# Side-chain choices for a minibinder against a lactoylglutathione lyase family enzyme

How do you cover a patch of aromatic rings while also satisfying the charged groups beside it? That is the problem posed by our target, a catechol 2,3-dioxygenase-like lactoylglutathione lyase family enzyme. Its site combines phenylalanines and arginines on strands with proline and glycines in loops. Every structure and outcome I describe is computed, and none is measured.

Here is the target: MPGISVRYIVDDVDAAVEFYTQHLGFSVAFRPAPGFAILTRDGFRLLVSGMTGPGGAPQAMPDGRKPEPGGWNRIQIEVADLETEVAALRQAGARFRNEIVQGMGGKQILLEDPAGNPIELFEAPKK

And here is our starting binder, 63 residues long: SLRERVIWRARINGKTFIVYRLEDGSYKIRIFDKHGNLIYVKQYPATDLDALEKIGNIIYEYE

Predicted structure:
């Protein structure tokens, strides 16, 4: 049975690969061409596709809209200590869309990858 | 016969995976077992814009 993946469109595939592998614990599973990579973490597959090139992902829609980074749909990465992780990422120069938000379900914040795609960092409530 | 250029290869769990770009823009994958026997081959035409994604899924399934 084929699995499920998420695809992120990025403007610089090398920069995205470096960001996810250096900061978010992903590994490179398949890097066959400059415009495409498959990254994995914990069995999850993230497809990273450039905005230009021959593959299907960068192709414009019939109405002319072009795939681009951004939006609000995001992968969620659970972390043990959100404040510590956020502090380290800020020191590394990462961008965030907001500040840490405390809710009934735990703490969260929206990180951006280098292309501007959202990543939710989430800390579950303690006991 | 069309020339095949290797664009990616790896050895995973004893198997060898080789991915090629052909002269006509098509892509091919060959998978070999630990003894060097070919156990899988698939070619995707140049018109298949999702060929590399499909190859990535095959690699995941066989590794």
């Amino acid at each position: 049975m084929p699995g499920i993946s998420v695809r992120y469109i990025v403007d610089d595939v090398d920069a995205a690969v470096e960001f996810y592998t250096q900061h978010l614990g992903f590994s490179v599973a398949f890097r066959p061409a400059p415009g495409f990579a498959i990254l994995t973490r914990d069995g999850f597959r993230l497809l990273v596709s450039g905005m230009t090139g021959p593959g299907g992902a960068p192709q414009a829609m019939p109405d002319g809209r072009k795939p681009e980074p951004g939006g609000w749909n995001r992968i969620q990465i659970e972390v043990a200590d959100l404040e510590t992780e956020v502090a380290a990422l800020r020191q590394a120069g990462a961008r965030f869309r907001n500040e840490i938000v405390q809710g009934m379900g735990g703490k969260q914040i929206l990180l951006e990858d280098p292309a501007g795609n959202p990543i939710e960092l989430f800390e579950a409530p303690k006991k | 016969s069309l020339r095949e250029r290797v664009i990616w290869r790896a050895r995973i769990n004893g198997k060898t995976f080789i991915v090629y770009r052909l002269e006509d823009g098509s892509y091919k994958i060959r998978i070999f077992d630990k003894h060097g026997n070919l156990i899988y081959v698939k070619q995707y035409p140049a018109t298949d814009l999702d060929a590399l994604e499909k190859i990535g899924n095959i690699i995941y399934e066989y590794e």

At the outset, binder residues Trp8, Val19, Ile55 and Ile59 gather around target Phe30, while Trp8 and Leu52 meet target Pro32. From the binder's helix, Glu53 pairs with target Arg7, and Asn57 and Tyr60 engage target Arg45. Binder Leu49 rests against the target's Gly55 and Gly56.

Each candidate is compared with the parent sequence, meaning the best design so far. Edits always refer to the binder.

Candidate 1. We begin with Leu49His, Leu52Trp, Gly56Trp and Tyr60Gln, and the direction of predicted binding is steeply downward. In the parent sequence, the two leucines meet the target's glycine loop and Pro32, Tyr60 lies against target Arg45, and binder Gly56 grazes target Phe30 and Ile38. The candidate cannot be placed reliably. Two new tryptophans may crowd the interface, but we cannot single out an edit.

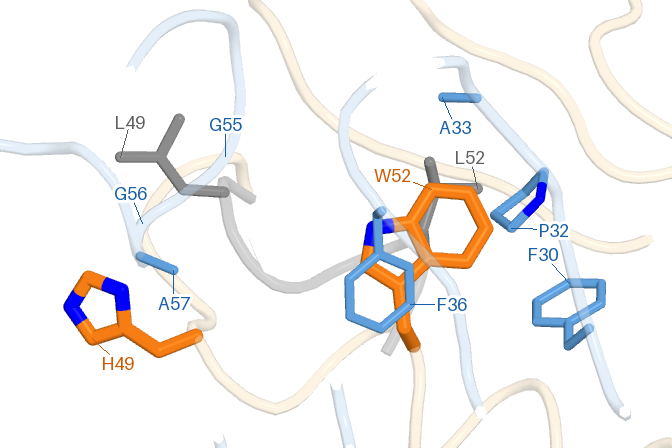
Leu52Trp and Leu49His, with old side chains in gray, new ones in orange, and target residues including Pro32, Phe36 and Gly56 in blue. The close-ups each come from a single predicted structure, whose polar contacts are dashed; the text counts only contacts that most of the models share.

Candidate 2. If we make Glu53Asp, predicted binding is greatly improved. Glutamate forms a salt bridge with target Arg7 and leans on target Phe36. Aspartate, one methylene shorter, keeps the bridge and gives up the ring, which binder Leu52 now touches. Perhaps the shorter chain holds its charge in place with less flexibility to lose. We carry this edit forward.

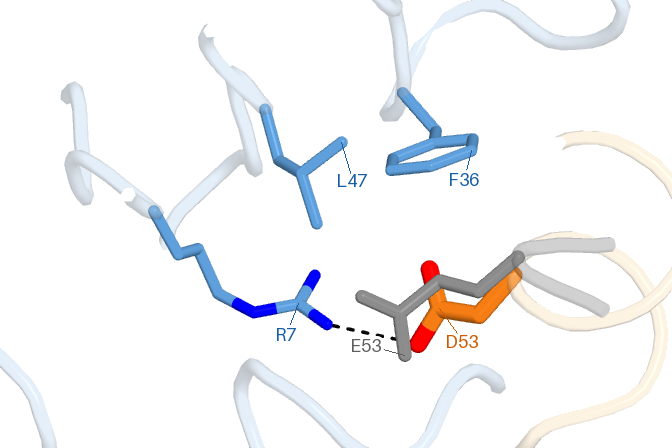
Glu53Asp beside target Arg7, Phe36 and Leu47.

Candidate 3. The binder with Ile7Val, Val19Ile, Leu52Phe and Ile59Val is expected to bind far less avidly than the parent sequence. Beforehand, Val19 on a strand and Ile59 on the helix both contact target Phe30, Leu52 covers target Pro32 and Phe36, and Ile7 just brushes that proline. Afterward there is no trustworthy arrangement to inspect. Keeping every side chain hydrophobic apparently does not guarantee a fit.

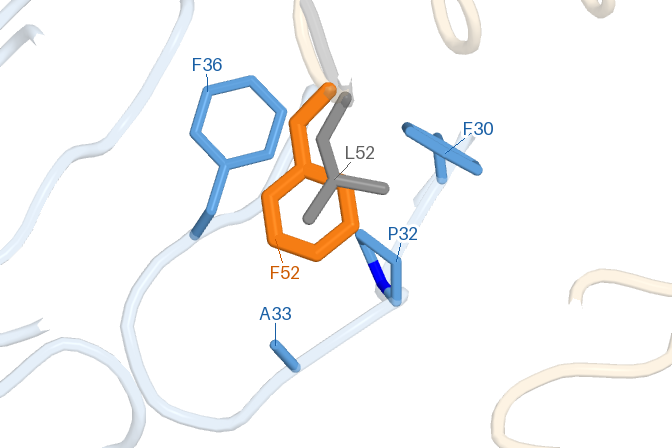
Leu52Phe among target Phe30, Pro32, Ala33 and Phe36.

Candidate 4. For modelled binding, Ile55Trp with Ile59Val is very harmful. Both helix isoleucines normally press against target Phe30, and with their replacements the binder finds no convincing position. I suspect the bulky indole is hard to accommodate, although this pair alone cannot tell us.

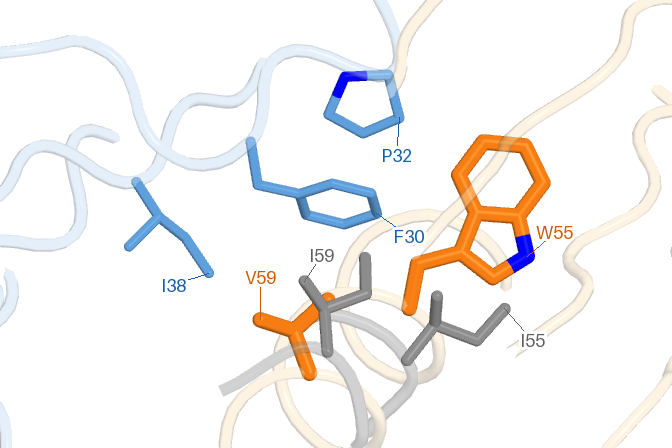
Ile55Trp and Ile59Val near target Phe30, Pro32 and Ile38.

Candidate 5. If I have to sum up the prediction for Leu49Asn, Ile55Tyr, Ile59Leu and Tyr60Trp, it is much worse. These edits alter the binder's contacts with the target's glycine loop, Phe30 and Arg45 all at once. Larger rings on the helix could disturb packing, but the new complex is too uncertain to show that.

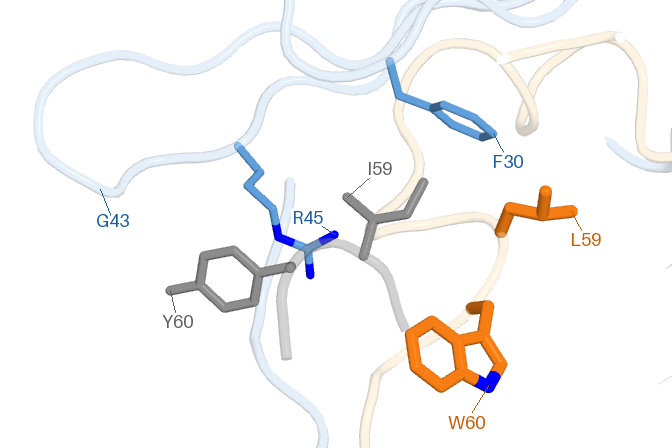
Tyr60Trp and Ile59Leu, overlaid on the earlier design's pose, with target Phe30, Gly43 and Arg45.

Candidate 6. For Glu61Asp, predicted binding moves in neither direction to speak of. Either acid at this helix position only skims target Met1, so shortening it probably has little to affect. We keep glutamate.

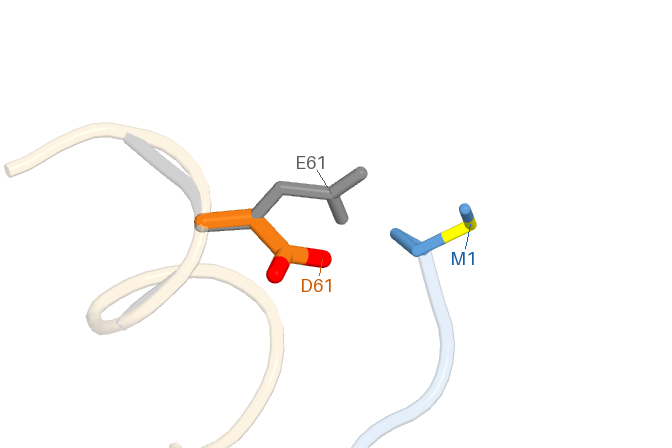
Glu61Asp with target Met1.

Candidate 7. If we make Ile59Val alone, predicted binding is essentially untouched. Isoleucine reaches target Phe30, whereas the smaller valine makes no lasting contact. That contact therefore seems dispensable, which suggests that the losses in candidates 3 and 4 involve their other edits. The parent sequence retains Ile59.

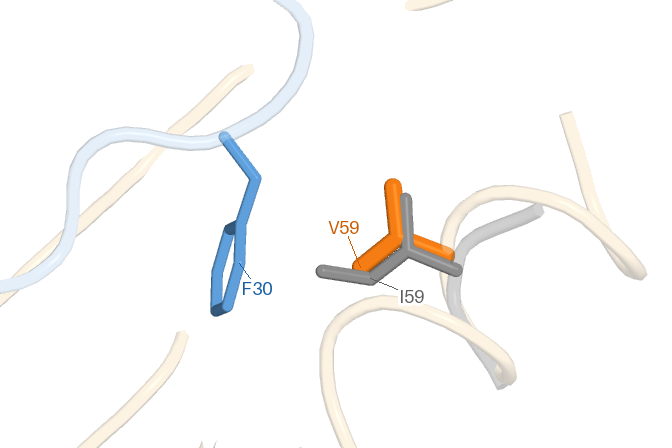
Ile59Val with target Phe30.

Candidate 8. With Leu49Val, Leu52Tyr, Asp53Phe and Tyr60His, the binder is predicted to hold the target far less avidly than the parent sequence does. The original residues contact the target's Gly56, Pro32, Phe36, Arg7 and Arg45, and their replacements yield no dependable structure. Phenylalanine cannot form the salt bridge to Arg7, which is one plausible cause among several.

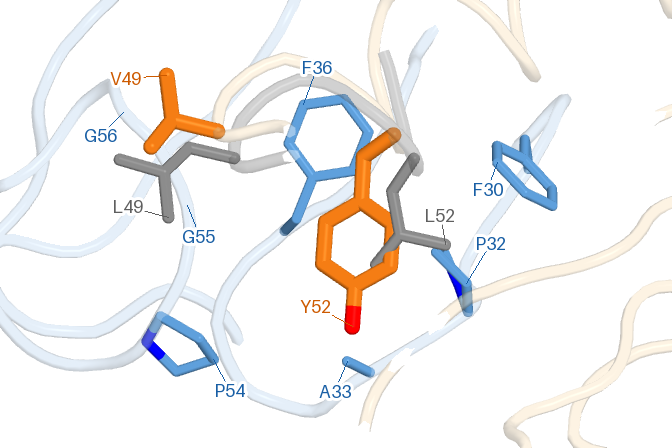
Leu52Tyr and Leu49Val with target residues including Pro32, Phe36, Gly55 and Gly56.

Candidate 9. For computed binding, Trp8Leu with Gly56Ile is severely damaging. From the binder's first strand, Trp8 spreads across target Phe30, Arg31 and Pro32, while binder Gly56 sits close to target Phe30 and Ile38. The candidate's placement is unresolved. It may suffer from losing a broad ring, from adding bulk where the helix approaches the target, or from both.

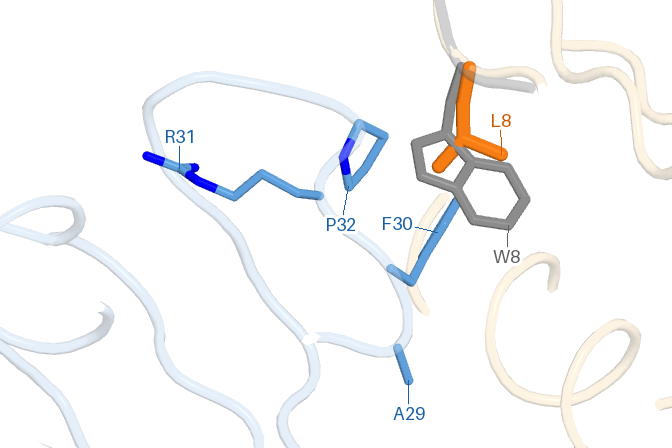
Trp8Leu, superimposed on the earlier design's pose, beside target Ala29 through Pro32.

Candidate 10. My short verdict on Leu49Ile, Asp53Trp, Gly56Tyr and Glu61Trp is that predicted binding is far worse. The acid that pairs with target Arg7 disappears, the residue against target Gly56 changes shape, and the helix acquires three large aromatics. Lost charge pairing and crowding are reasonable guesses, but no credible complex emerges to check them against.

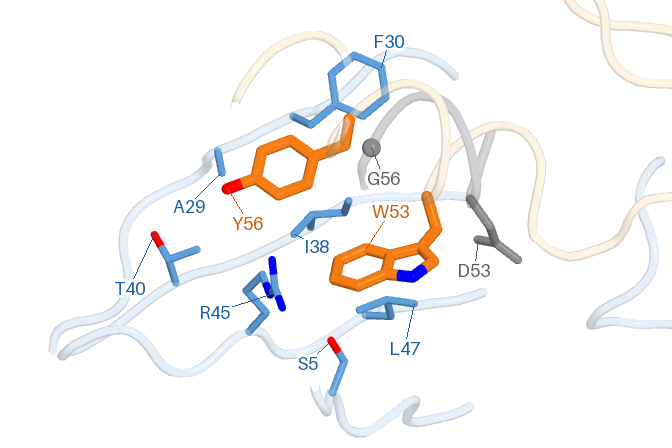
Asp53Trp and Gly56Tyr with target residues including Phe30, Ile38, Arg45 and Leu47.

Candidate 11. With Arg30Lys and Leu52Phe, the direction of predicted binding is upward. Binder position 30, on a strand, has no persistent target contact before or after. At position 52, phenylalanine keeps leucine's contacts with target Pro32 and Phe36 and adds target Phe30 and Ala33. Binder Leu49 also regains contact with target Gly55. Fuller coverage of the nonpolar patch is the likely explanation, though the edits are not tested separately. Both go forward.

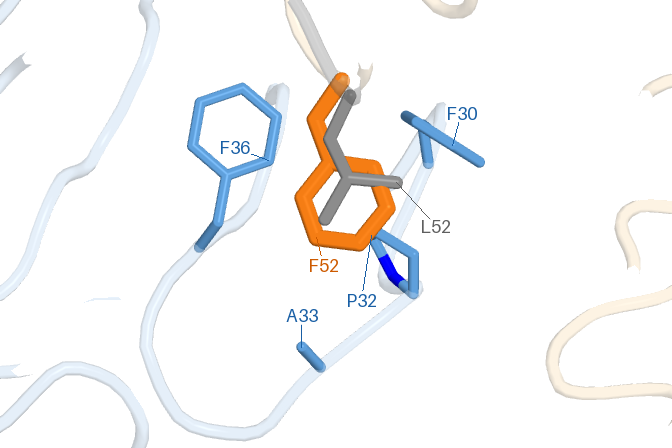
Leu52Phe with target Phe30, Pro32, Ala33 and Phe36.

Candidate 12. If we introduce Arg3Lys, Val6Glu, Ile12Arg and Tyr60His, binding is expected to improve. Binder positions 3 and 6 make no sustained contact either way. On the first strand, Arg12 rests on target Ala29 and hydrogen bonds to its backbone, where isoleucine has no steady partner. Histidine takes over tyrosine's packing against target Arg45. The added hydrogen bond may help, but the gain belongs to the group, and we keep all four.

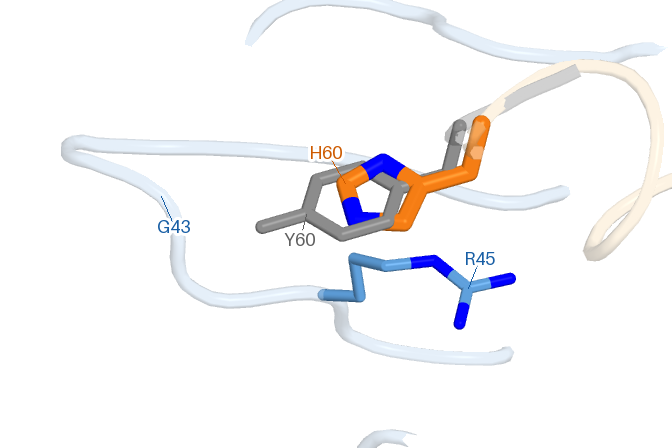
Tyr60His beside target Gly43 and Arg45.

Candidate 13. The binder with Val41Glu is predicted to bind about as avidly as the parent sequence. Neither residue at this position on the fourth strand engages the target consistently, so the new charge presumably finds no partner there. Valine stays.

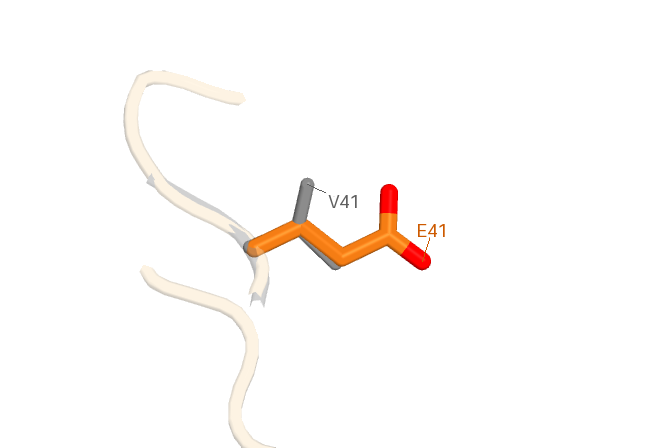
Val41Glu, with no target residue near enough to draw.

Candidate 14. For predicted affinity, Phe52Met is very harmful. Methionine still reaches target Phe30, Pro32 and Phe36, but loses target Ala33. That modest change hardly explains so large a drop. My inference is that a flexible chain fills this space less well than a flat, rigid ring.

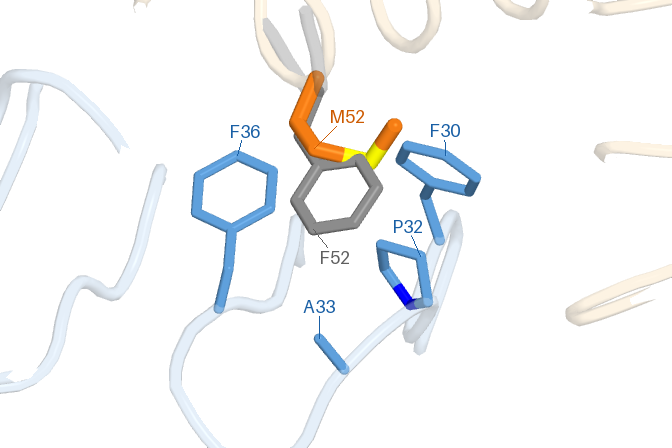
Phe52Met among target Phe30, Pro32, Ala33 and Phe36.

Candidate 15. Summing up Leu49Phe, Asp53Ala, Ile55Thr and Asn57Tyr, I would call the prediction much worse. In the parent sequence, Asp53 pairs with target Arg7, Asn57 hydrogen bonds to target Arg45, and Leu49 and Ile55 meet the target's glycine loop and Phe30. No clear binding mode survives the edits, possibly because polar and nonpolar contacts are disturbed together.

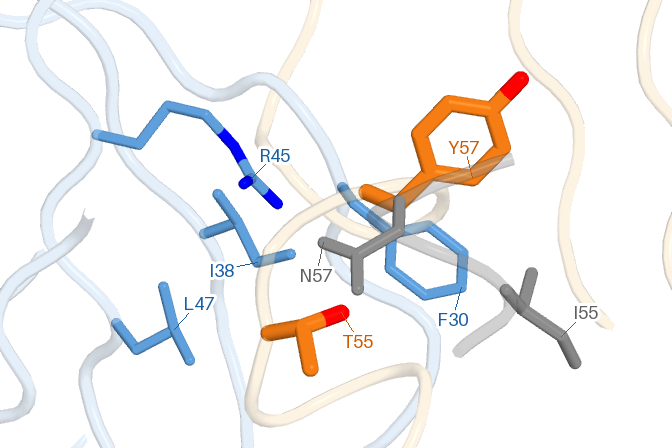
Asn57Tyr and Ile55Thr, placed on the earlier design's pose, with target Phe30, Ile38, Arg45 and Leu47.

Candidate 16. For Phe52Tyr, the direction of computed binding is downward. Tyrosine touches the same target residues, Phe30, Pro32, Ala33 and Phe36, so the contacts alone do not explain it. Its hydroxyl may be costly to take out of water in these nonpolar surroundings.

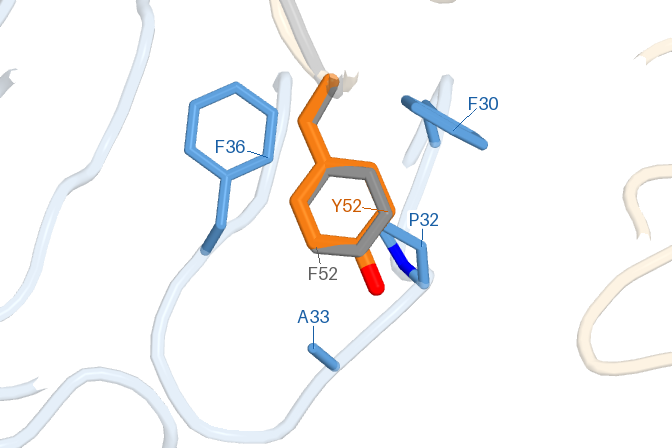
Phe52Tyr among target Phe30, Pro32, Ala33 and Phe36.

Candidate 17. If we make Trp8Leu, Leu49Trp, Asp53Ile and Asn57Tyr, predicted binding is badly compromised. We replace the ring spanning target Phe30 to Pro32, enlarge the residue at the glycine loop, and exchange the polar partners of target Arg7 and Arg45. The binder cannot be positioned with confidence, and any of these edits could contribute.

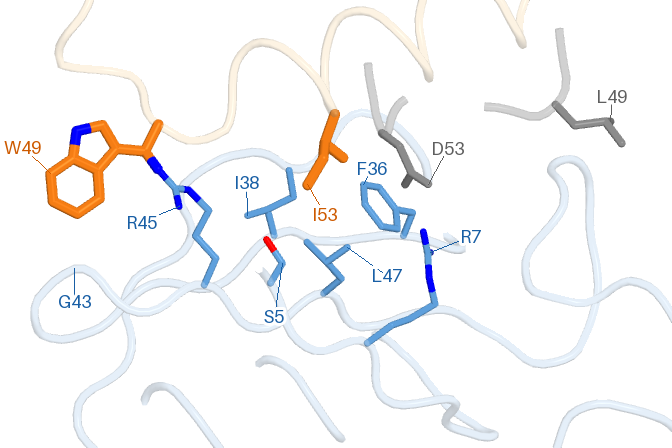
Asp53Ile and Leu49Trp with target residues including Arg7, Phe36, Arg45 and Leu47.

The best design overall is therefore candidate 12, which carries Arg3Lys, Val6Glu, Ile12Arg, Arg30Lys, Leu52Phe, Glu53Asp and Tyr60His. It is predicted to bind far better than the start, with a confidently modelled interface.

Here is its sequence: SLKEREIWRARRNGKTFIVYRLEDGSYKIKIFDKHGNLIYVKQYPATDLDAFDKIGNIIHEYE

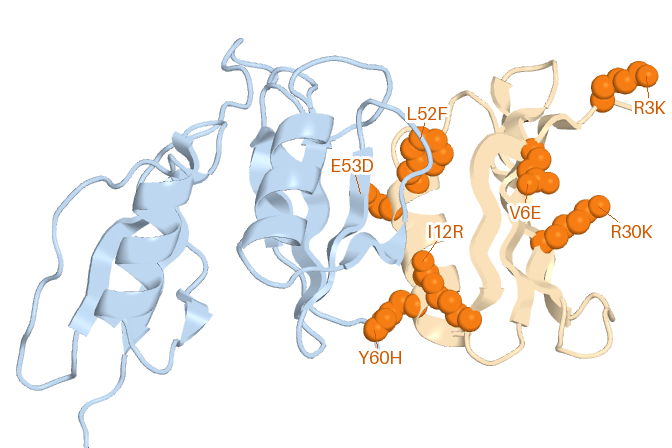
The whole final complex, with the target in pale blue, the binder in pale orange, and side chains that differ from the start as orange spheres.

So what does this target want? The predictions most clearly favor two neighbors on the binder's helix: phenylalanine at 52, against target Phe30, Pro32, Ala33 and Phe36, and a short acid at 53, paired with target Arg7. Single edits put phenylalanine ahead of tyrosine and far ahead of methionine, and aspartate far ahead of glutamate.

Around that pair, the favored design covers target Phe30 with hydrophobic Trp8, Val19, Ile55 and Ile59, the last of which tolerates valine. Binder Leu49 lies on the glycine loop, with a backbone hydrogen bond to target Gly56. Binder Asn57 and His60 offer target Arg45 a hydrogen bond and a ring, and Arg12 reaches the backbone of target Ala29. Apart from position 59, these are only edited in groups, so their individual requirements are less certain.

The predictions also favor restraint. Every candidate that removes the acid at 53, replaces Trp8 or Ile55, or enlarges binder Gly56 fares far worse, though always alongside other edits. I would avoid those changes, especially several bulky residues at once, and keep the ring at 52 beside the short acid at 53.